# Substitutions in a minibinder against the ParE toxin

The target was the ParE toxin of the parDE type II toxin-antitoxin system from Weeksellaceae.

Target sequence: MFEIIWENQASEEFLEILEYWNNHNGSNSYSRKLFVEIKEAEELLEKNPEAGSETNFKKVKRLIILDNFSLFYTVSKKENYIYILSIWDNRRNPNLLNFK

Starting minibinder sequence: MNEELIDKILDKLIKIVKKSPNDNEEPIKEIIDVIKEEKEKGDKEEIINFLEELKEKFMEGGNSALVIILEAVIFLLRQAD

All structures and effects on binding were computed, not measured, and reflect how a structure prediction model rated each interface.

## Design 1: A65G/L76A/R78K

In the binder's fourth helix, A65 lay against target N22 and hydrogen-bonded to it through the backbone, L76 touched target W6, S11, F14 and L15, and R78 had no consistent partner. The predicted effect of A65G/L76A/R78K was strongly negative. No reliable pose emerged. Removing most of the leucine from a hydrophobic patch was a plausible cause, though it was not tested alone.

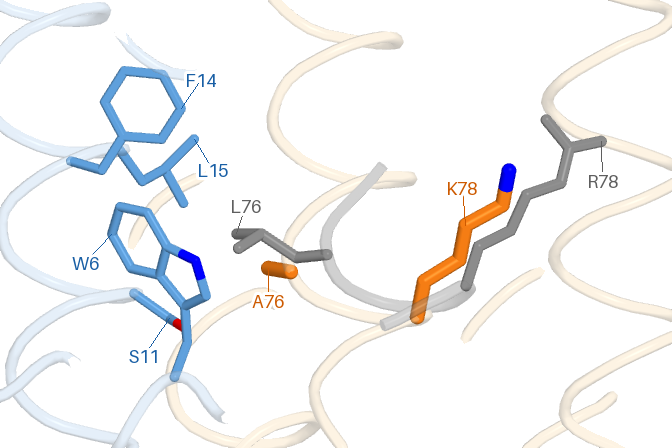
L76A and R78K with target W6, S11, F14 and L15, showing old side chains in gray, new ones in orange and target residues in blue. The close-ups each come from a single predicted structure, whose polar contacts are dashed; the text counts only contacts that most of the models share.

## Design 2: A72M

Binder A72, also on helix 4, faced the rings of target F14 and F35. With methionine there, the modelled interaction became much weaker. M72 additionally reached target L18 and S31, but contacts shifted along helix 1, where binder K12 lost its salt bridge to target E16. The bulkier side chain probably disturbed the seating of the helices.

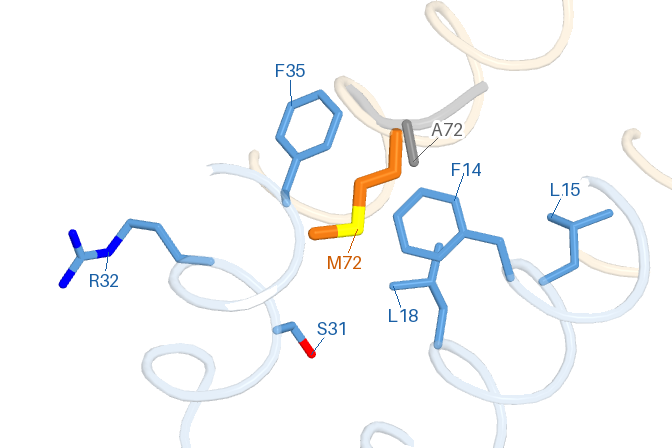
A72M with target F14, L15, L18, S31, R32 and F35.

## Design 3: A65W/F75H/L76Y

Alongside A65 and L76, this design replaced binder F75, which spanned target W6, F14, F35, K39 and E42. It was far inferior by the score. W65 kept the contacts with N22, but H75 lost W6 and F14 while hydrogen-bonding to E42, and Y76 lost L15. The more polar rings seemed to cover the hydrophobic surface poorly.

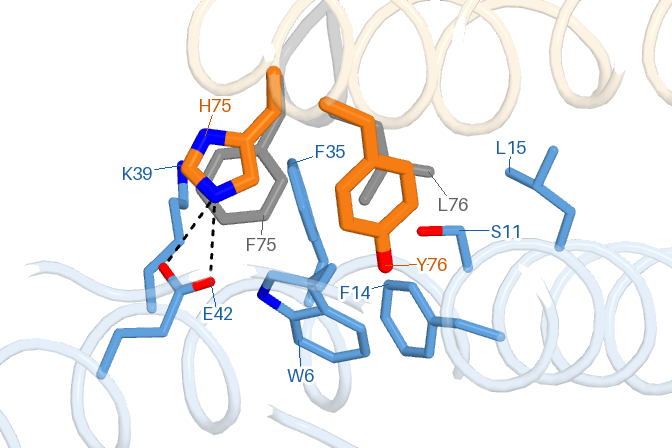
L76Y and F75H with target W6, S11, F14, L15, F35, K39 and E42.

## Design 4: L76K

Here only binder L76 was changed, from its place among target W6, S11, F14 and L15. The result was expected to be a much weaker binder. It adopted a different pose, with K76 just grazing target E12 and L15. This isolated the importance of position 76, where burying a charge was presumably too costly.

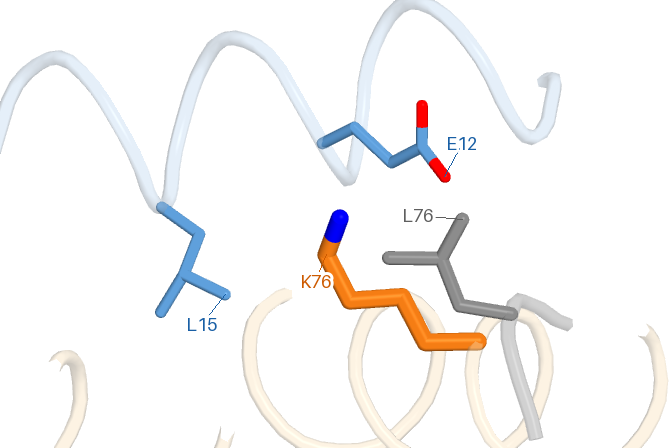
L76K with target E12 and L15, the old binder superimposed on the new pose.

## Design 5: A72F/F75D/L76Q

These substitutions replaced three binder residues that all touched target F14. The modelled interaction weakened sharply. F72 spread across target W6, S11, F14, L15, L18 and F35, whereas D75 had only a salt bridge to K39, and Q76 hydrogen-bonded to S11 but left F14 and L15. One added ring apparently could not make up for two lost hydrophobic side chains, and may itself have been too large.

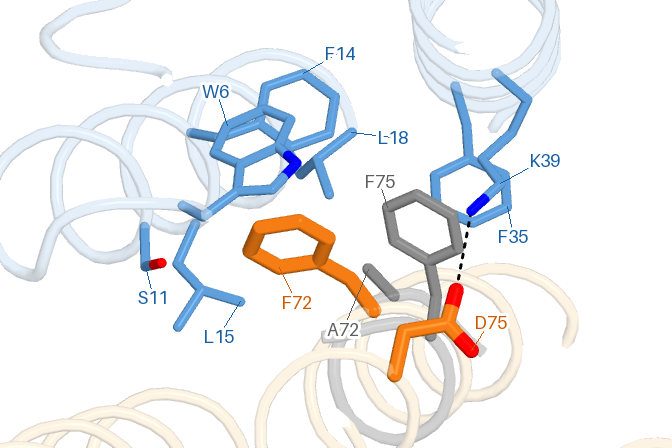
A72F and F75D with target W6, S11, F14, L15, L18, F35 and K39.

## Design 6: I9K/V67E/I69M/L76A

Binder I9 only brushed target S11 and L15, and V67 brushed R32, while I69 rested on L18 and E19 and L76 filled the patch beside W6. The predicted effect was large and negative, with no dependable placement of the binder. L76A was again a suspect, although the two new charges or the methionine could have contributed.

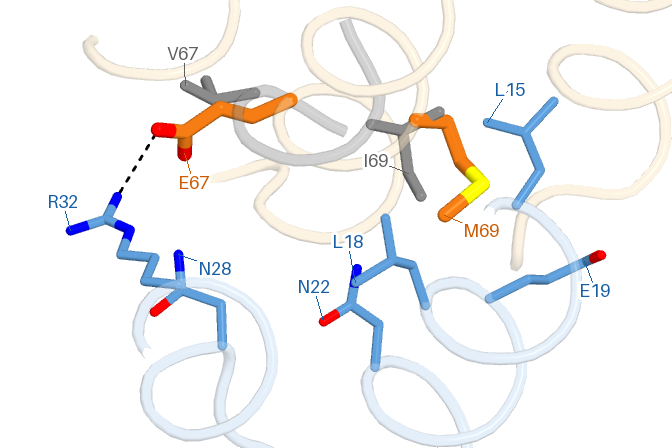
I69M and V67E with target L15, L18, E19, N22, N28 and R32.

## Design 7: K8Q/I16F/I68L

On the binder's first helix, K8 touched target N8 and I16 touched E19; on the fourth, I68 met N28, S31 and R32. This design was inferior by the score. F16 picked up target L15, but Q8 nearly left N8, L68 lost N28, and binder A72 lost F14. Looser packing or the missing positive charge could have explained the decline.

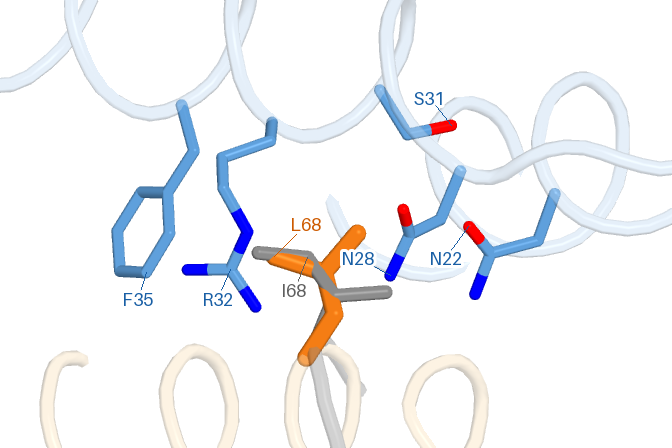
I68L with target N22, N28, S31, R32 and F35.

## Design 8: N2D/L5F/L76M/Q79V

Binder N2 had no regular contact, L5 touched target N8, L76 lay among W6, S11, F14 and L15, and Q79 rested on W6 while hydrogen-bonding to E42. A far weaker binder was expected from this combination. The model found no convincing pose, so contacts could not identify the cause, though valine could not have kept the side-chain bond to E42.

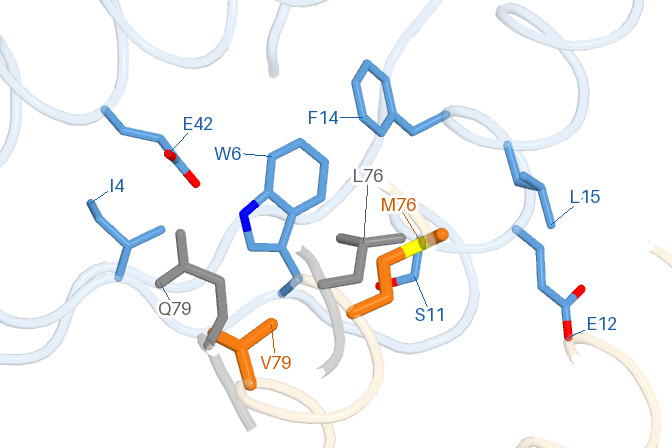
L76M and Q79V with target I4, W6, S11, E12, F14, L15 and E42.

## Design 9: K19R

Binder K19, on helix 1, formed a salt bridge with target E19. Arginine made the modelled interaction stronger, and this design became the parent sequence. The bridge persisted, while binder I16 gained target L15, binder K12 gained target E12, and binder E71 lost target F35. The guanidinium group, with its longer reach and extra hydrogen-bond donors, may have engaged the carboxylate better.

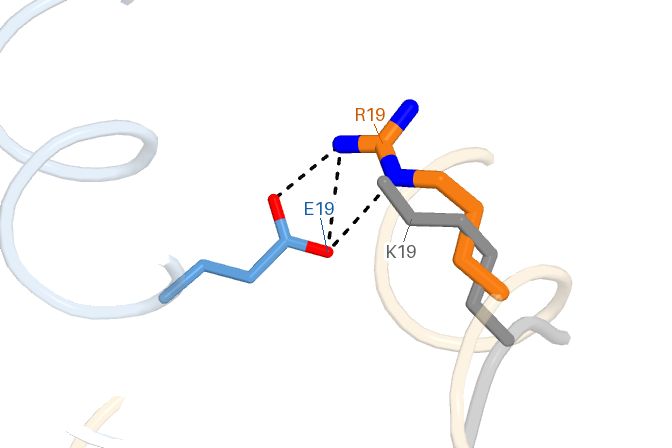
K19R with target E19.

## Design 10: I9E/I16F/V67A/L76H

In the new parent sequence, I9 lightly touched target S11 and L15, I16 covered L15 and E19, V67 skimmed R32, and L76 held its place by W6 and F14. The predicted effect was heavily negative. No trustworthy pose remained. Histidine probably suited the leucine's hydrophobic site badly, and I9E put an acid near an already acidic target helix.

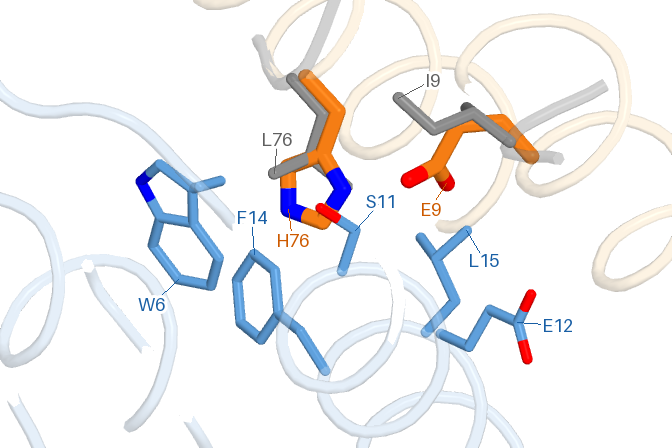
L76H and I9E with target W6, S11, E12, F14 and L15, the variant superimposed on the earlier design's pose.

## Design 11: M1S/K8R/Q79R

Binder M1 had no lasting contact, K8 now only grazed target N8 and E12, and Q79 touched W6 and hydrogen-bonded to E42. The design was superior by the score and took over as the parent sequence. R8 lay against N8 and formed a salt bridge with E12, while R79 kept W6 and formed another with E42. The two charge pairs likely accounted for the gain, though their shares were not separated.

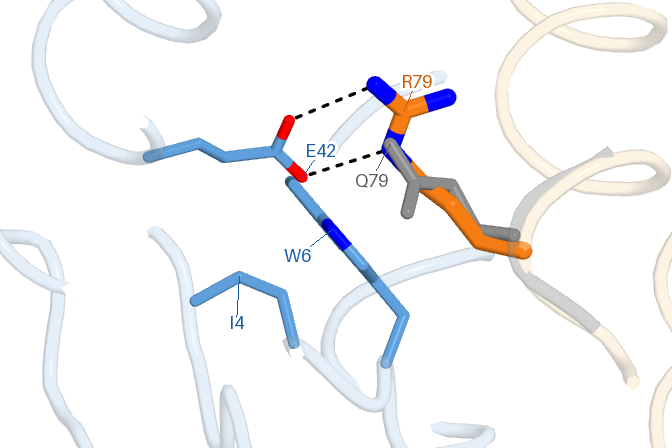
Q79R with target I4, W6 and E42.

## Design 12: V73A/F75M/L76M/R79H

Binder V73 touched target L15, F75 and L76 covered the surface around W6 and F14, and R79 paired with E42. The predicted effect was roughly neutral, and the parent sequence was kept. Both methionines preserved their predecessors' contacts. A73 largely withdrew from L15, while H79 hydrogen-bonded to E42 and reached target I4. Flexible hydrophobic side chains thus seemed acceptable at 75 and 76, suggesting that L76M alone did not explain design 8.

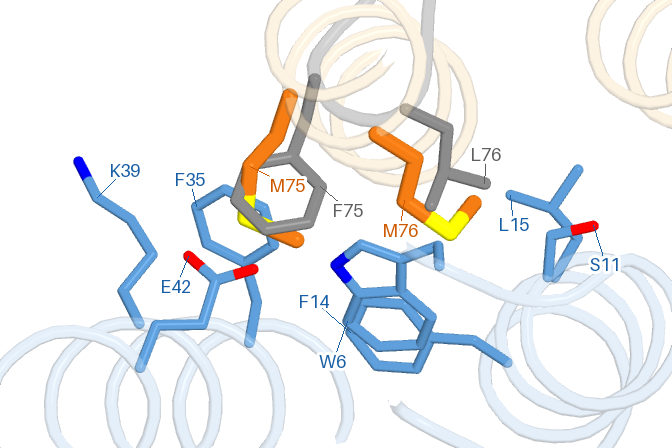
F75M and L76M with target W6, S11, F14, L15, F35, K39 and E42.

## Design 13: S64E

Binder S64, early in helix 4, made a backbone hydrogen bond to target N28. Glutamate left the modelled interaction about as strong as before and was not adopted. E64 touched N28 and formed a salt bridge with target R32, perhaps merely trading one exposed polar interaction for another.

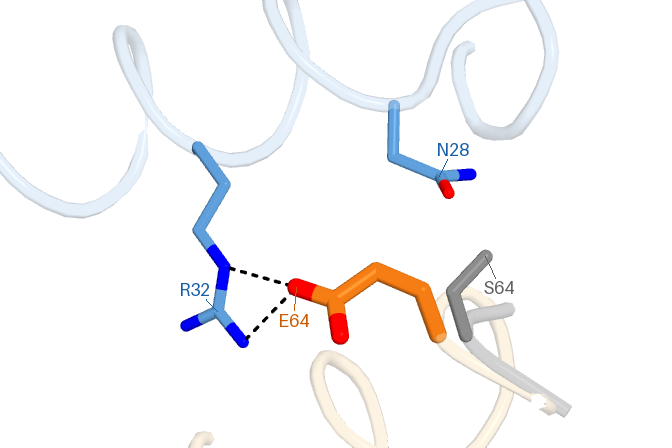
S64E with target N28 and R32.

## Design 14: E38Q

Binder E38 sat on helix 2 with no persistent target contact. By the score, E38Q was level with the parent sequence, which stayed in place. Q38 likewise had no partner, so the charge was probably too distant to matter.

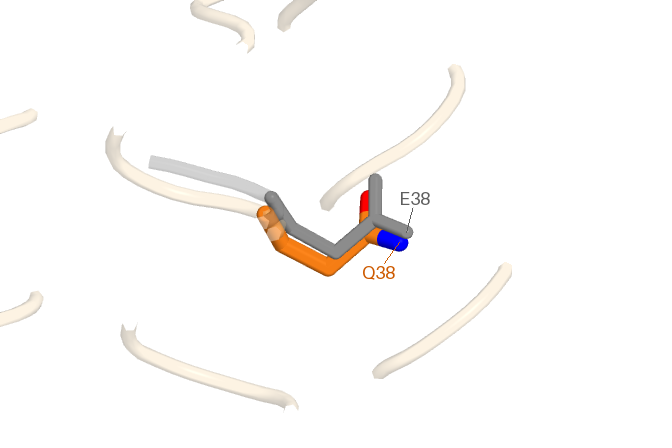
E38Q, with no target residue near enough to be drawn.

## Design 15: K55R/G61A/D81L

Binder K55 and G61 on helix 3, and D81 at the C-terminus, all lacked stable target contacts. The design was expected to bind about as well as the parent sequence and was set aside. None of the replacements engaged the target consistently either.

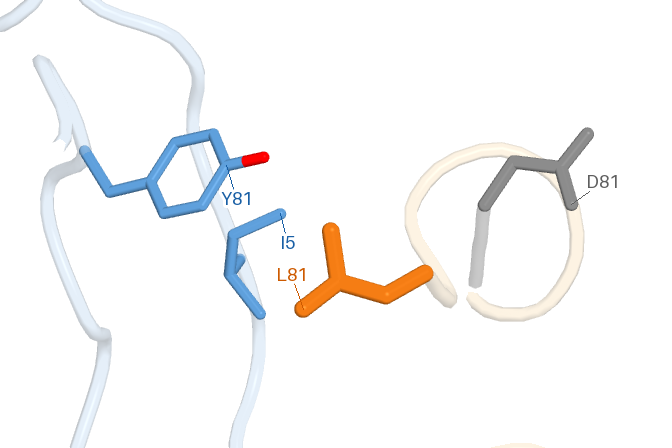
D81L with target I5 and Y81.

## Design 16: R19M

This substitution replaced binder R19, the salt-bridge partner of target E19. The modelled interaction got weaker. M19 scarcely reached E19, binder I16 lost target L15, and binder I68 lost target F35. Since methionine is long but uncharged, the comparison pointed to positive charge as the useful feature here.

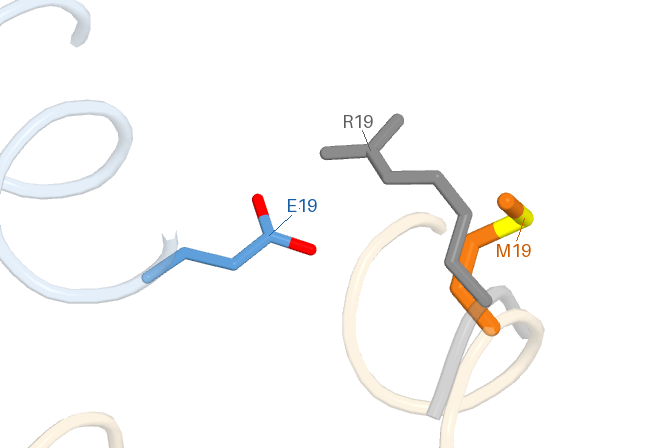
R19M with target E19.

## Design 17: I69A/E71D/F75Y/R79K

Binder I69 rested on target L18 and E19, E71 paired with R32, F75 stretched from W6 and F14 to E42, and R79 touched W6 and paired with E42. The predicted effect was markedly negative. A69 only brushed target L15, and D71 touched F35 without the bridge to R32. Y75 hydrogen-bonded to E42 but left W6 and F14, as histidine had, and K79 turned to target E46. Helix 4 had apparently lost its grip at several points together.

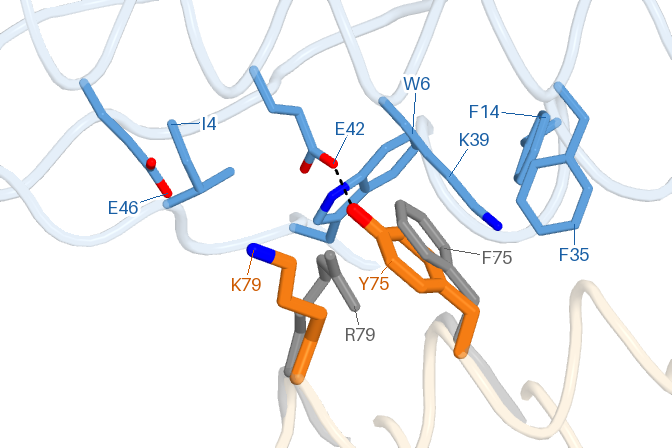
F75Y and R79K with target I4, W6, F14, F35, K39, E42 and E46.

## Design 18: L5K/K57L/A65G/L70A

Binder L5 touched target N8, A65 made a backbone hydrogen bond to N22, and K57 and L70 had no steady partners. This design was expected to be a stronger binder and replaced the parent sequence. K5 hydrogen-bonded to the backbone of target W6, and G65 kept the bond to N22. Binder S64 added a hydrogen bond to target N28, though binder A72 lost target F14. The new polar contacts may have helped, but no substitution could be credited alone.

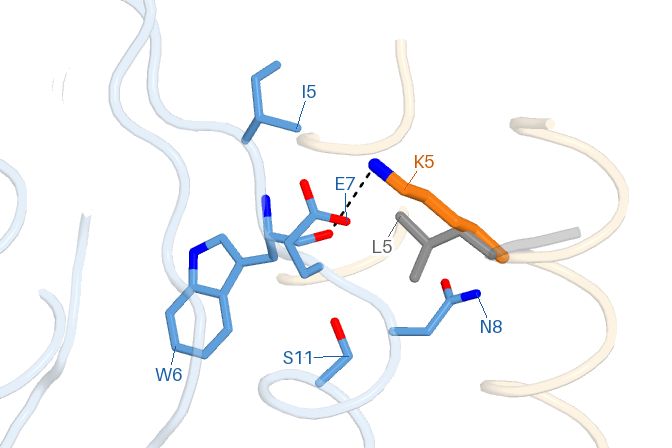
L5K with target I5, W6, E7, N8 and S11.

## The final design

Design 18 was the best overall, carrying M1S/L5K/K8R/K19R/K57L/A65G/L70A/Q79R. Its interface was confidently predicted, and it was far superior to the starting minibinder by the score.

Final sequence: SNEEKIDRILDKLIKIVKRSPNDNEEPIKEIIDVIKEEKEKGDKEEIINFLEELKELFMEGGNSGLVIIAEAVIFLLRRAD

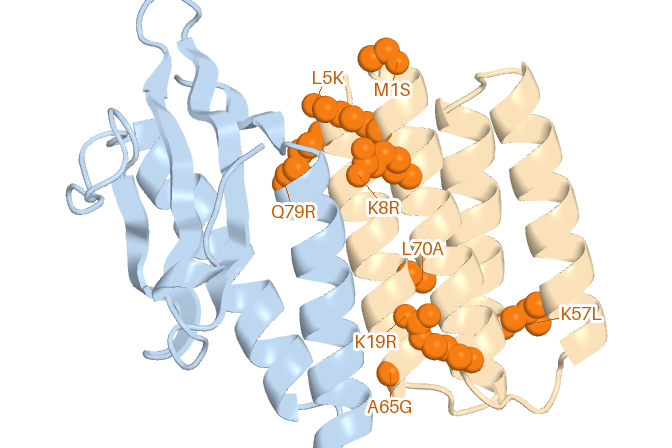
The final complex, with the target in pale blue, the binder in pale orange and side chains that differ from the start as orange spheres.

## What the target wants from a binder

The predictions favored a hydrophobic face on binder helix 4, laid over target W6, F14, L15, L18 and F35. F75 and L76 formed its centre, with methionine tolerated at both in one combination. Small A72 sat between them and I68 and I69, and both isoleucines stayed in the best design.

Around this core, the predictions favored positive binder residues facing target glutamates: R8 with E12, K12 with E16, R19 with E19 and R79 with E42. Arginine at 19 was the one gain isolated by a single substitution. Binder K5, S64 and G65 added hydrogen bonds to target W6, N28 and N22, respectively.

The predictions argued against a charge at 76, extra bulk at 72 and an uncharged residue at 19. Alanine at 76 and polar side chains at 75 or 76 also appeared only in much poorer designs, though always with other substitutions. Extra contacts were not enough when they came at the expense of the hydrophobic fit or the flanking salt bridges.